Interviewer: What is the target, and where is its site?

Designer: It is a HicB family protein from Paenibacillus, possibly just one domain. The binder, a nanobody, sits against strands and the neighbouring loops and helices. Every structure and outcome here is computed rather than measured, with effects judged by comparing predicted interfaces.

Interviewer: The target sequence is: MAVKHRIKCDGSEVMVREEEGSYILSIQASSNPLGFGSLLEAFPNQDEAVRAAEKFCMMLAVAKERGYYLENGYFVKPEKERIPVNVCLQQDELTEESWIIRLERV

The starting nanobody is: QVQLVESGGGLVQAGGSLRLSCAASGFTDSIARMAWFRRAPGKEREFVAAIFLNGGRTFYTDSVKGRFTISRDHAKNTVSLQMNSLRPEDTAVYYCATLGYDTARYYWGQGTRVTVSA

Backbone model:
Amino acid sequence: MAVKHRIKCDGSEVMVREEEGSYILSIQASSNPLGFGSLLEAFPNQDEAVRAAEKFCMMLAVAKERGYYLENGYFVKPEKERIPVNVCLQQDELTEESWIIRLERV
Amino acid sequence: QVQLVESGGGLVQAGGSLRLSCAASGFTDSIARMAWFRRAPGKEREFVAAIFLNGGRTFYTDSVKGRFTISRDHAKNTVSLQMNSLRPEDTAVYYCATLGYDTARYYWGQGTRVTVSA
């Protein structure tokens, strides 16, 4: 098990870690310095995982500006539908624009 | 705690089929992904197939594409691996594994043995 990539991402750290041939994307809050963080997604190769880490950083920043927070693999805001991170990361067509529209949907 | 129960292993002749099943219990957090790995004698454990329980996206190692199908059963946290056109090189102990949102680590079952005779 080895960390292959790290990104600082709006006050948290996003990591790509290799385990058993999977590339696991996770986020670690500064308050939990031990362990592997919370899962965002797993990928079959490092390049895909690194690109997803960058996409996630955009998604997190935009969501936080709009009052969302991250909870167990979901973007959550009171009285809003929870949004599963892994499904959004699997959408190749997701852009900053389409992400904003998704976050502002009633 | 978490328990993974594999079933369906056995002895089969080359060209035959087997269906493996895996049920997860005792989990308190949401399972994000279920996977099958295998270990042939004298080799390292290798990835075979996975399915995301949210969204249903599947992944396969190249050597099993078109022959193996991973699918989700009626019960939540239960998946199956349909193995067709089996070959002697598919002989291995097959492990069910889960990847949970809270831990970001694989949790492993005990394995079920598959032997494919020539």
């Amino acid at each position: 098990m080895a960390v292959k990539h790290r990104i600082k991402c709006d006050g948290s750290e996003v990591m790509v870690r290799e385990e058993e041939g999977s590339y696991i994307l996770s986020i670690q809050a500064s308050s939990n310095p031990l362990g592997f963080g919370s899962l965002l997604e797993a990928f079959p190769n490092q390049d895909e995982a690194v690109r997803a880490a960058e996409k996630f950083c955009m998604m997190l920043a935009v969501a936080k500006e709009r009052g969302y927070y991250l909870e167990n693999g979901y973007f959550v805001k009171p009285e809003k539908e929870r949004i599963p991170v892994n499904v959004c990361l699997q959408q190749d067509e997701l852009t900053e624009e389409s992400w904003i529209i998704r976050l502002e949907r009633v | 705690q978490v328990q993974l129960v594999e079933s369906g292993g056995g002895l089969v002749q080359a060209g035959g089929s087997l269906r493996l099943s895996c049920a997860a219990s005792g989990f308190t957090d949401s399972i994000a992904r279920m996977a099958w790995f295998r270990r042939a004698p004298g080799k390292e454990r290798e990835f075979v197939a996975a399915i995301f329980l949210n969204g249903g996206r599947t992944f396969y190692t190249d050597s099993v594409k078109g022959r193996f199908t991973i699918s989700r059963d009626h019960a939540k946290n239960t998946v199956s691996l349909q193995m067709n056109s089996l070959r002697p090189e598919d002989t291995a102990v097959y492990y069910c594994a889960t990847l949970g949102y809270d831990t970001a680590r694989y949790y492993w079952g005990q394995g079920t043995r598959v032997t494919v005779s020539a």

Numbering runs sequentially along each chain, not by an antibody scheme. Is predicted binding lower or higher after p.Gly100Ile in the binder?

Designer: Neither; it is essentially the same. Glycine and isoleucine at this CDR3 position both only graze target Leu39, so the added bulk seems to find little use. The parent sequence, meaning the best design so far, stays.

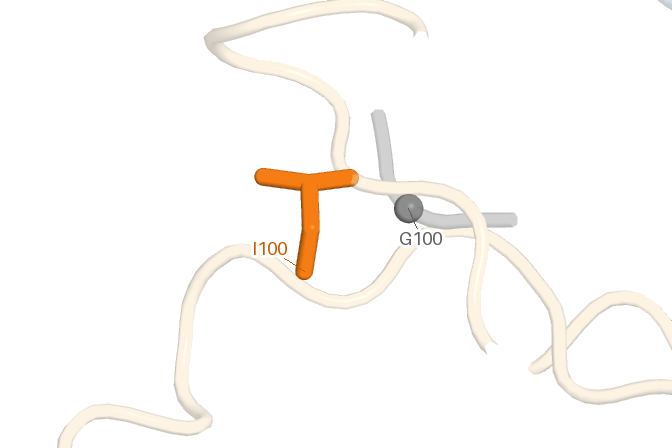
The p.Gly100Ile swap, with no target residue near enough to draw; close-ups show old side chains in gray, new ones in orange and target residues in blue. In every panel, a dashed line is a polar contact in that particular model; the text goes by what most predictions agree on, which may be fewer bonds.

Interviewer: What would you anticipate from p.Leu99Phe?

Designer: A decline in predicted binding. Leu99 in CDR3 rests against target Leu39, whereas the mutant cannot be placed reliably. A rigid ring may fit poorly where a branched aliphatic chain sits well.

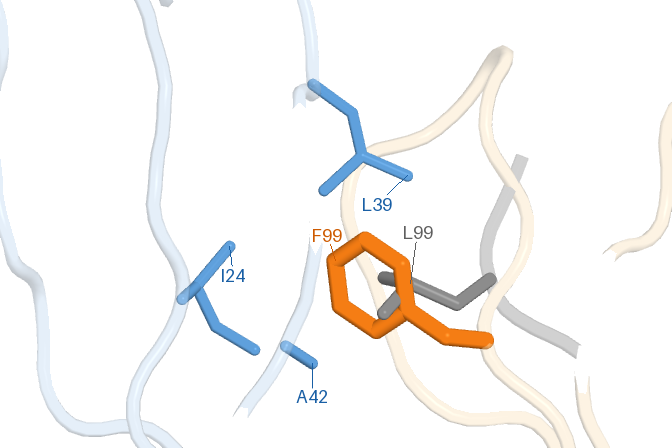
The p.Leu99Phe swap beside target Ile24, Leu39 and Ala42.

Interviewer: Is the p.Phe52Thr/p.Ala104Tyr mutant expected to bind less well than the parent sequence?

Designer: Yes, less well. Phe52 in CDR2 lies against target Glu41 and Gln90. Ala104 in CDR3 touches target Leu39, and its backbone hydrogen-bonds to target Arg17. The mutant's placement is uncertain, and either losing one ring or crowding in another could be responsible.

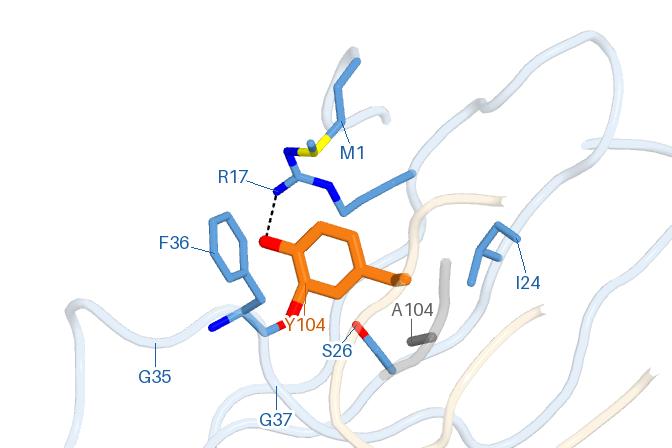
The p.Ala104Tyr swap near target Arg17, Ile24, Phe36 and Gly37.

Interviewer: Say whether p.Arg33Phe/p.Arg105Val raises predicted binding.

Designer: It doesn't; it lowers it. Arg33 in CDR1 only brushes target Ala42, while Arg105 in CDR3 leans on target Phe36. No dependable arrangement emerges for the mutant. Valine may be too short to cover that ring, but the swaps cannot be separated.

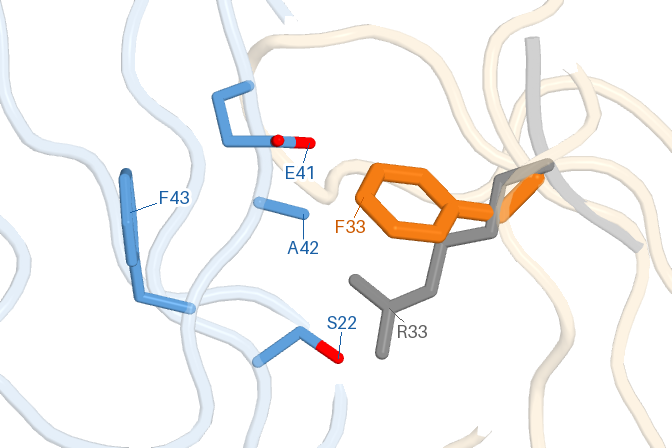
The p.Arg33Phe swap, overlaid on the earlier pose, with target Ser22, Glu41, Ala42 and Phe43.

Interviewer: Describe the change in predicted affinity from p.Phe52Tyr/p.Gly100Asn.

Designer: It rises, and both swaps enter the parent sequence. Binder Tyr52 still lies against target Glu41, and now hydrogen-bonds to it and to the backbone of target Ala42. Binder Asn100 hardly reaches target Leu39, though binder Tyr101 gains packing there. The added hydroxyl plausibly suits these polar partners, but neither swap earns the credit alone.

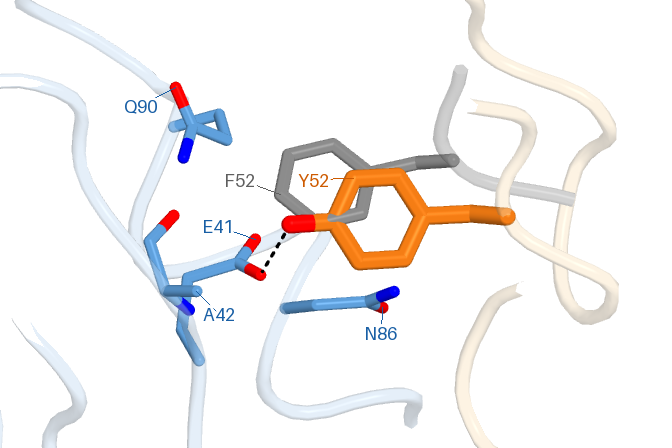
The p.Phe52Tyr swap with target Glu41, Ala42, Asn86 and Gln90.

Interviewer: Is modelled binding lower or higher after p.Ala32Arg?

Designer: Much lower. Ala32 in CDR1 just skims target Leu39, and the mutant has no trustworthy placement. There is probably too little room for a long, charged chain beside that hydrophobic residue.

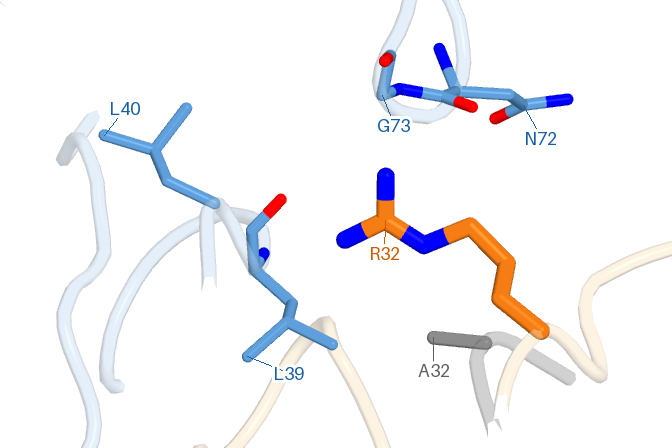
The p.Ala32Arg swap, overlaid on the earlier pose, with target Leu39, Leu40, Asn72 and Gly73.

Interviewer: What do you expect from p.Tyr52Val/p.Tyr106Ala?

Designer: A steep decline in predicted binding. Tyr106 in CDR3 covers target Glu19, Ser22 and Ile24 and hydrogen-bonds to that serine, while binder Tyr52 holds target Glu41 and Ala42. Stripping ring and hydroxyl from both likely weakens two patches together, and the mutant's position is unresolved.

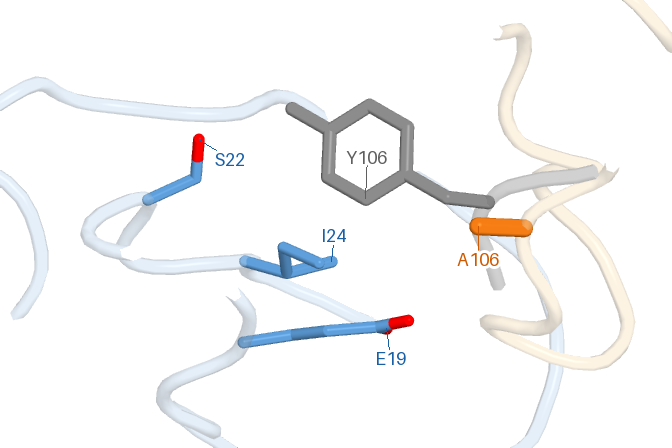
The p.Tyr106Ala swap, overlaid on the earlier pose, with target Glu19, Ser22 and Ile24.

Interviewer: Is the p.Ala104Gln mutant predicted to bind less well than the parent sequence?

Designer: Yes, far less well. Binder Ala104 tucks against target Leu39 with its backbone hydrogen-bonded to target Arg17, but glutamine leaves the docking uncertain. A longer side chain may prevent that close approach.

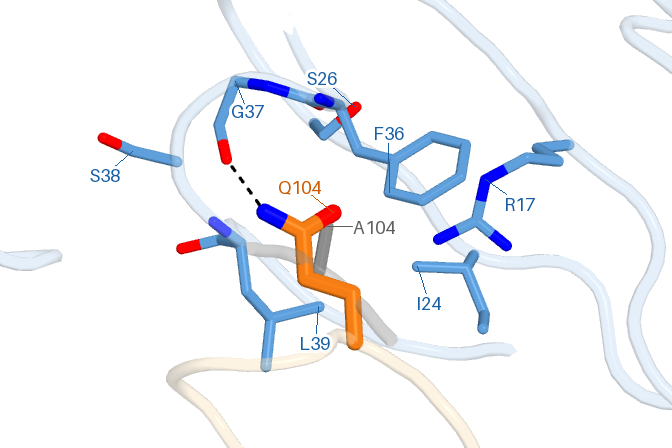
The p.Ala104Gln swap among target Arg17, Phe36, Gly37 and Leu39.

Interviewer: Say whether p.Arg33Glu/p.Tyr52Leu raises computed binding.

Designer: It doesn't; it lowers it sharply, with no reliable fit. Leucine cannot make the hydrogen bonds of binder Tyr52 to target Glu41 and Ala42. Binder Arg33 only skirts target Ser22 and Ala42, but a glutamate there might repel target Glu41. Either swap could matter.

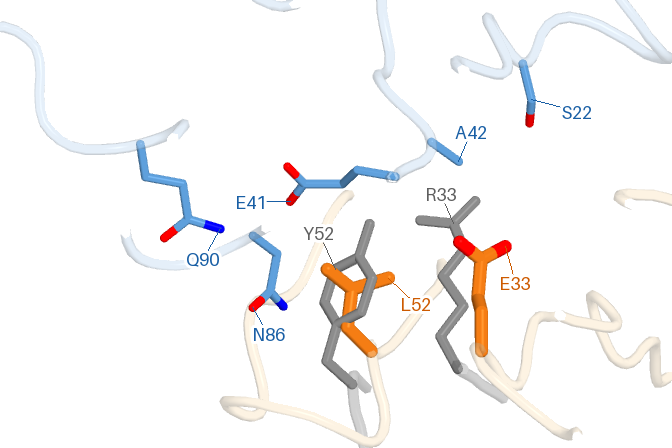
The p.Arg33Glu/p.Tyr52Leu swaps with target Ser22, Glu41 and Ala42.

Interviewer: Describe the change in predicted affinity from p.Ala104Ser.

Designer: It holds about steady, so alanine stays. Serine keeps the contacts with target Arg17 and Leu39 and adds hydrogen bonds to the backbone of target Phe36 and Gly37. It seems small enough to fit, though the new bonds may only repay the cost of shedding water.

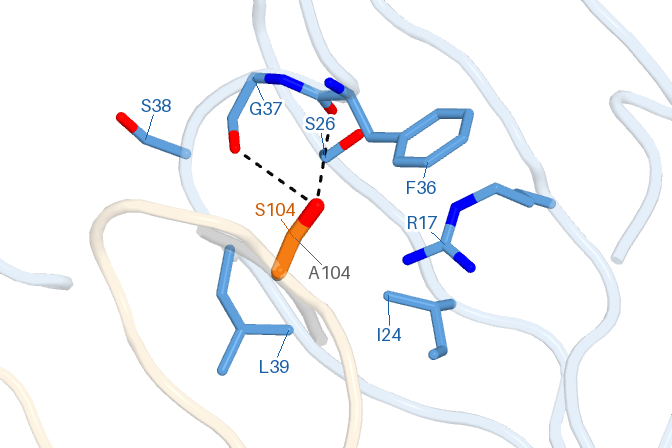
The p.Ala104Ser swap among target Arg17, Phe36, Gly37 and Leu39.

Interviewer: Is predicted binding lower or higher after p.Ala104Lys/p.Arg105Asn?

Designer: Far lower, with the placement in doubt. Lysine may overfill the space by target Leu39 and bring a like charge near target Arg17. Asparagine may fall short of target Phe36, where binder Arg105 rests.

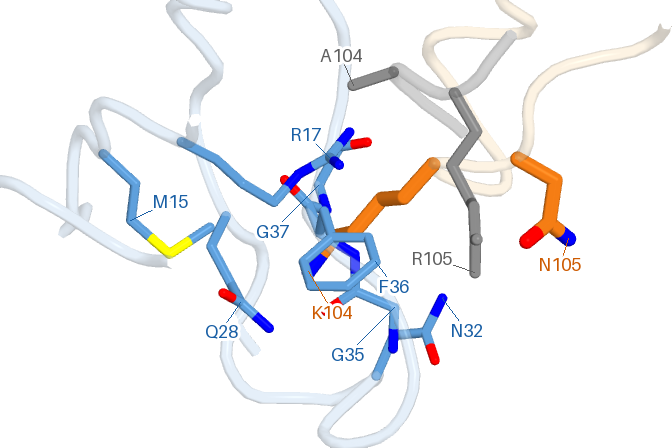
The p.Ala104Lys/p.Arg105Asn swaps, overlaid on the earlier pose, with target Arg17, Phe36 and Gly37.

Interviewer: What would you anticipate from p.Tyr52Met/p.Ala104Ile?

Designer: A large predicted decline, and the mutant cannot be positioned securely. Methionine lacks tyrosine's hydroxyl for target Glu41, and isoleucine may crowd the approach to target Arg17 and Leu39 that alanine allows.

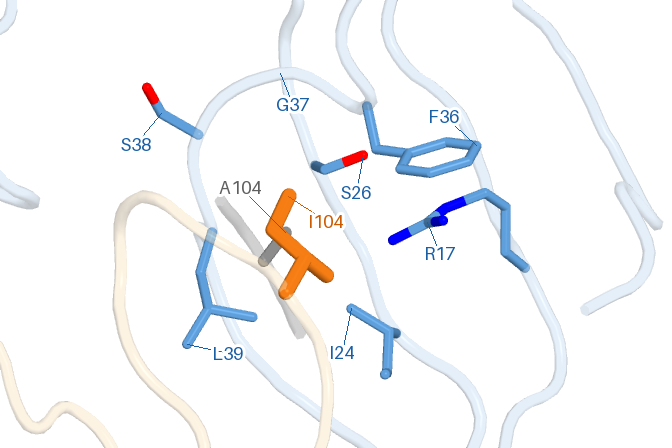
The p.Ala104Ile swap near target Arg17, Ile24 and Leu39.

Interviewer: Is the p.Thr103Gln mutant expected to bind less well than the parent sequence?

Designer: No, it is predicted to bind better, and it becomes the parent sequence. Both residues at this CDR3 position only graze target Phe36 and Gly37. However, the backbones of binder Ala104 and Tyr106 gain hydrogen bonds to target Gly37 and Glu19 respectively, while binder Tyr101 loses its packing against target Leu39. The loop may settle differently without threonine's branch.

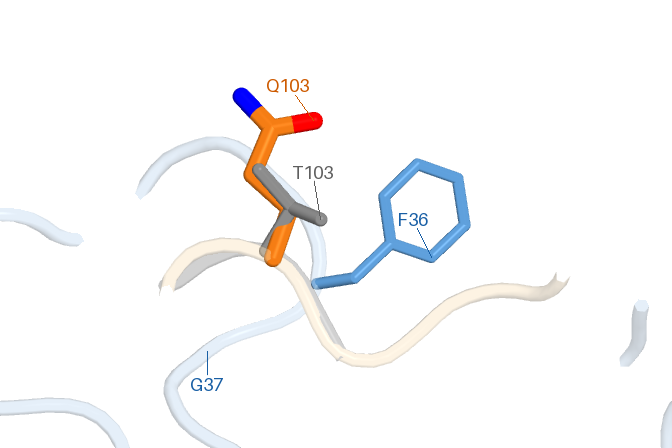
The p.Thr103Gln swap beside target Phe36 and Gly37.

Interviewer: Say whether p.Arg33Ala/p.Asn100Gly raises predicted binding.

Designer: It doesn't; it lowers it steeply, leaving no clear docking. Binder Arg33 scarcely meets target Glu41 and Ala42, and binder Asn100 just brushes target Leu39, so contacts don't explain this.

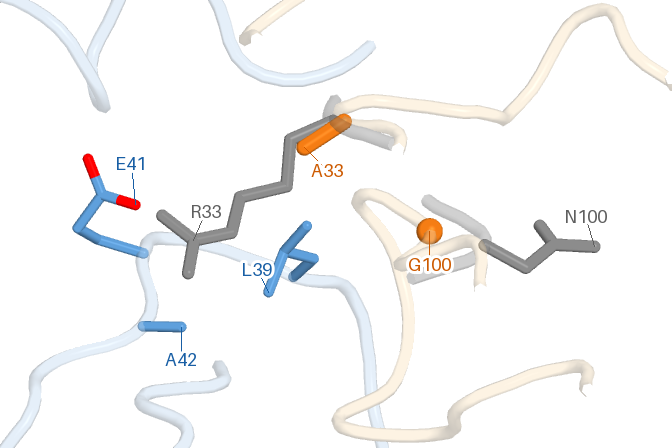
The p.Arg33Ala/p.Asn100Gly swaps, overlaid on the earlier pose, with target Leu39, Glu41 and Ala42.

Interviewer: How does predicted affinity change with p.Tyr106His?

Designer: It falls. Histidine keeps the contacts with target Glu19 and adds a hydrogen bond there, but loses target Ser22 and Ile24. The smaller ring apparently cannot span the patch.

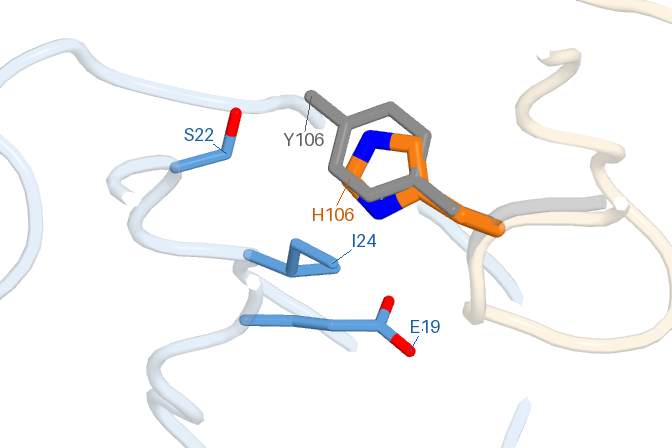
The p.Tyr106His swap with target Glu19, Ser22 and Ile24.

Interviewer: Is modelled binding lower or higher after p.Arg33Trp/p.Arg105Lys?

Designer: Much lower, with no settled placement. Tryptophan may crowd target Glu41 and Ala42, which binder Arg33 only skims, and lysine lacks arginine's flat end for lying against target Phe36. Either could contribute.

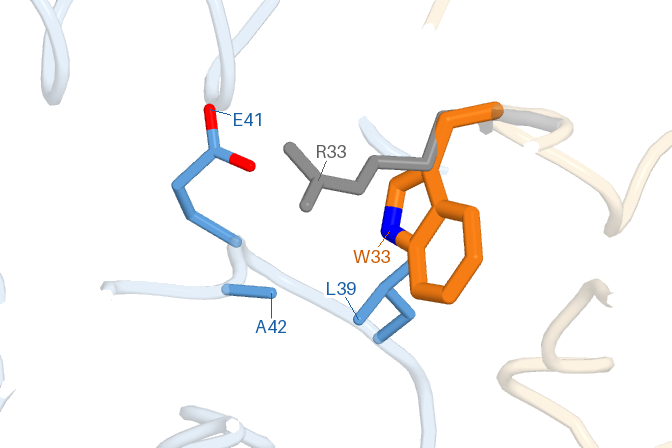
The p.Arg33Trp swap, overlaid on the earlier pose, with target Leu39, Glu41 and Ala42.

Interviewer: What do you expect from p.Tyr101Asn/p.Arg105Leu?

Designer: A sharp decline in predicted binding, with the docking uncertain. Binder Tyr101 pairs backbones with target Leu39 and rests on target Asn72 and Gly73. Losing its ring, or the arginine against target Phe36, could be responsible.

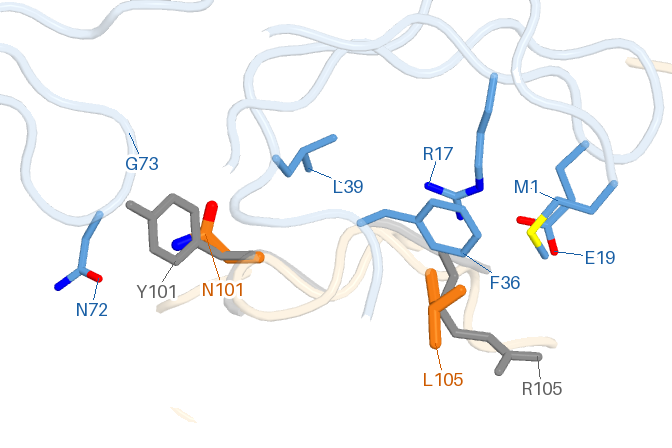
The p.Tyr101Asn/p.Arg105Leu swaps with target Phe36, Leu39, Asn72 and Gly73.

Interviewer: Is the p.Arg33Ala/p.Tyr52Phe mutant predicted to bind less well than the parent sequence?

Designer: No, better, and both swaps are kept. Binder Ala33 makes no steady contact, and binder Phe52 gives up the hydrogen bond to target Glu41 but lies against it and target Ala42. Framework Phe37 now meets target Glu20, while framework Phe47 pairs backbones with that glutamate and touches target Gly21. The nanobody may seat more closely. Since p.Arg33Ala also appears in a much poorer mutant, its company seems to matter.

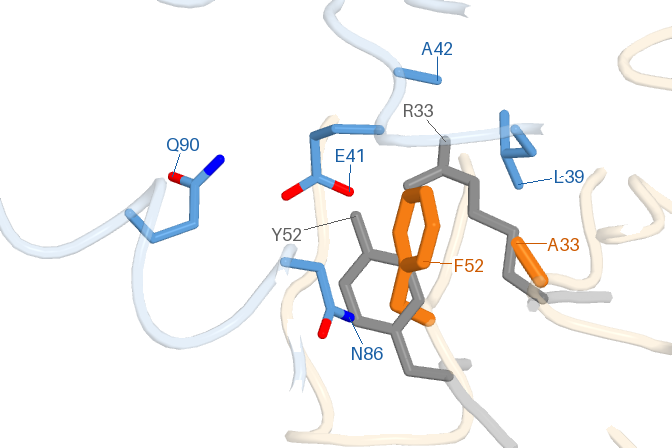
The p.Arg33Ala/p.Tyr52Phe swaps with target Leu39, Glu41, Ala42 and Gln90.

Interviewer: Which design is best overall?

Designer: The one carrying p.Arg33Ala/p.Gly100Asn/p.Thr103Gln, with position 52 back at phenylalanine. It is predicted to bind far better than the start, and its sequence is: QVQLVESGGGLVQAGGSLRLSCAASGFTDSIAAMAWFRRAPGKEREFVAAIFLNGGRTFYTDSVKGRFTISRDHAKNTVSLQMNSLRPEDTAVYYCATLNYDQARYYWGQGTRVTVSA

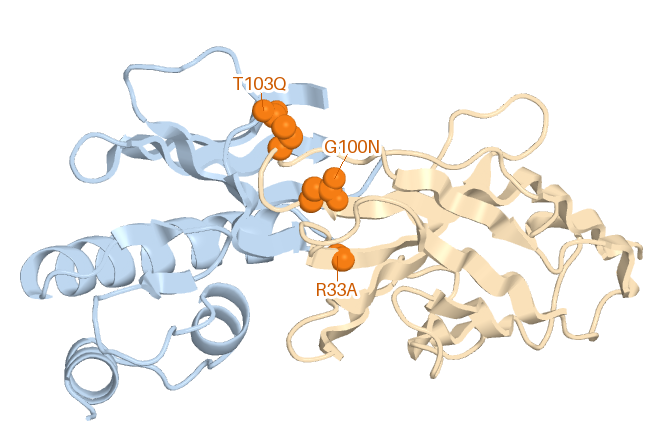
The whole final complex, target pale blue and binder pale orange, with side chains that differ from the start as orange spheres.

Interviewer: What does this target want from a binder?

Designer: The predictions favor a CDR3 with Leu99 and Tyr101 against target Leu39, a small residue at 104, and Tyr106 spanning target Glu19, Ser22 and Ile24. Binder Arg105 against target Phe36 looks worth keeping, though it is never swapped alone. They also favor an aromatic ring at binder position 52 beside target Glu41, with phenylalanine accompanied by binder Ala33, along with binder Asn100, Gln103 and framework contact around target Glu20. They disfavor bulk at binder position 104, arginine at 32, phenylalanine at 99 and smaller residues at 106.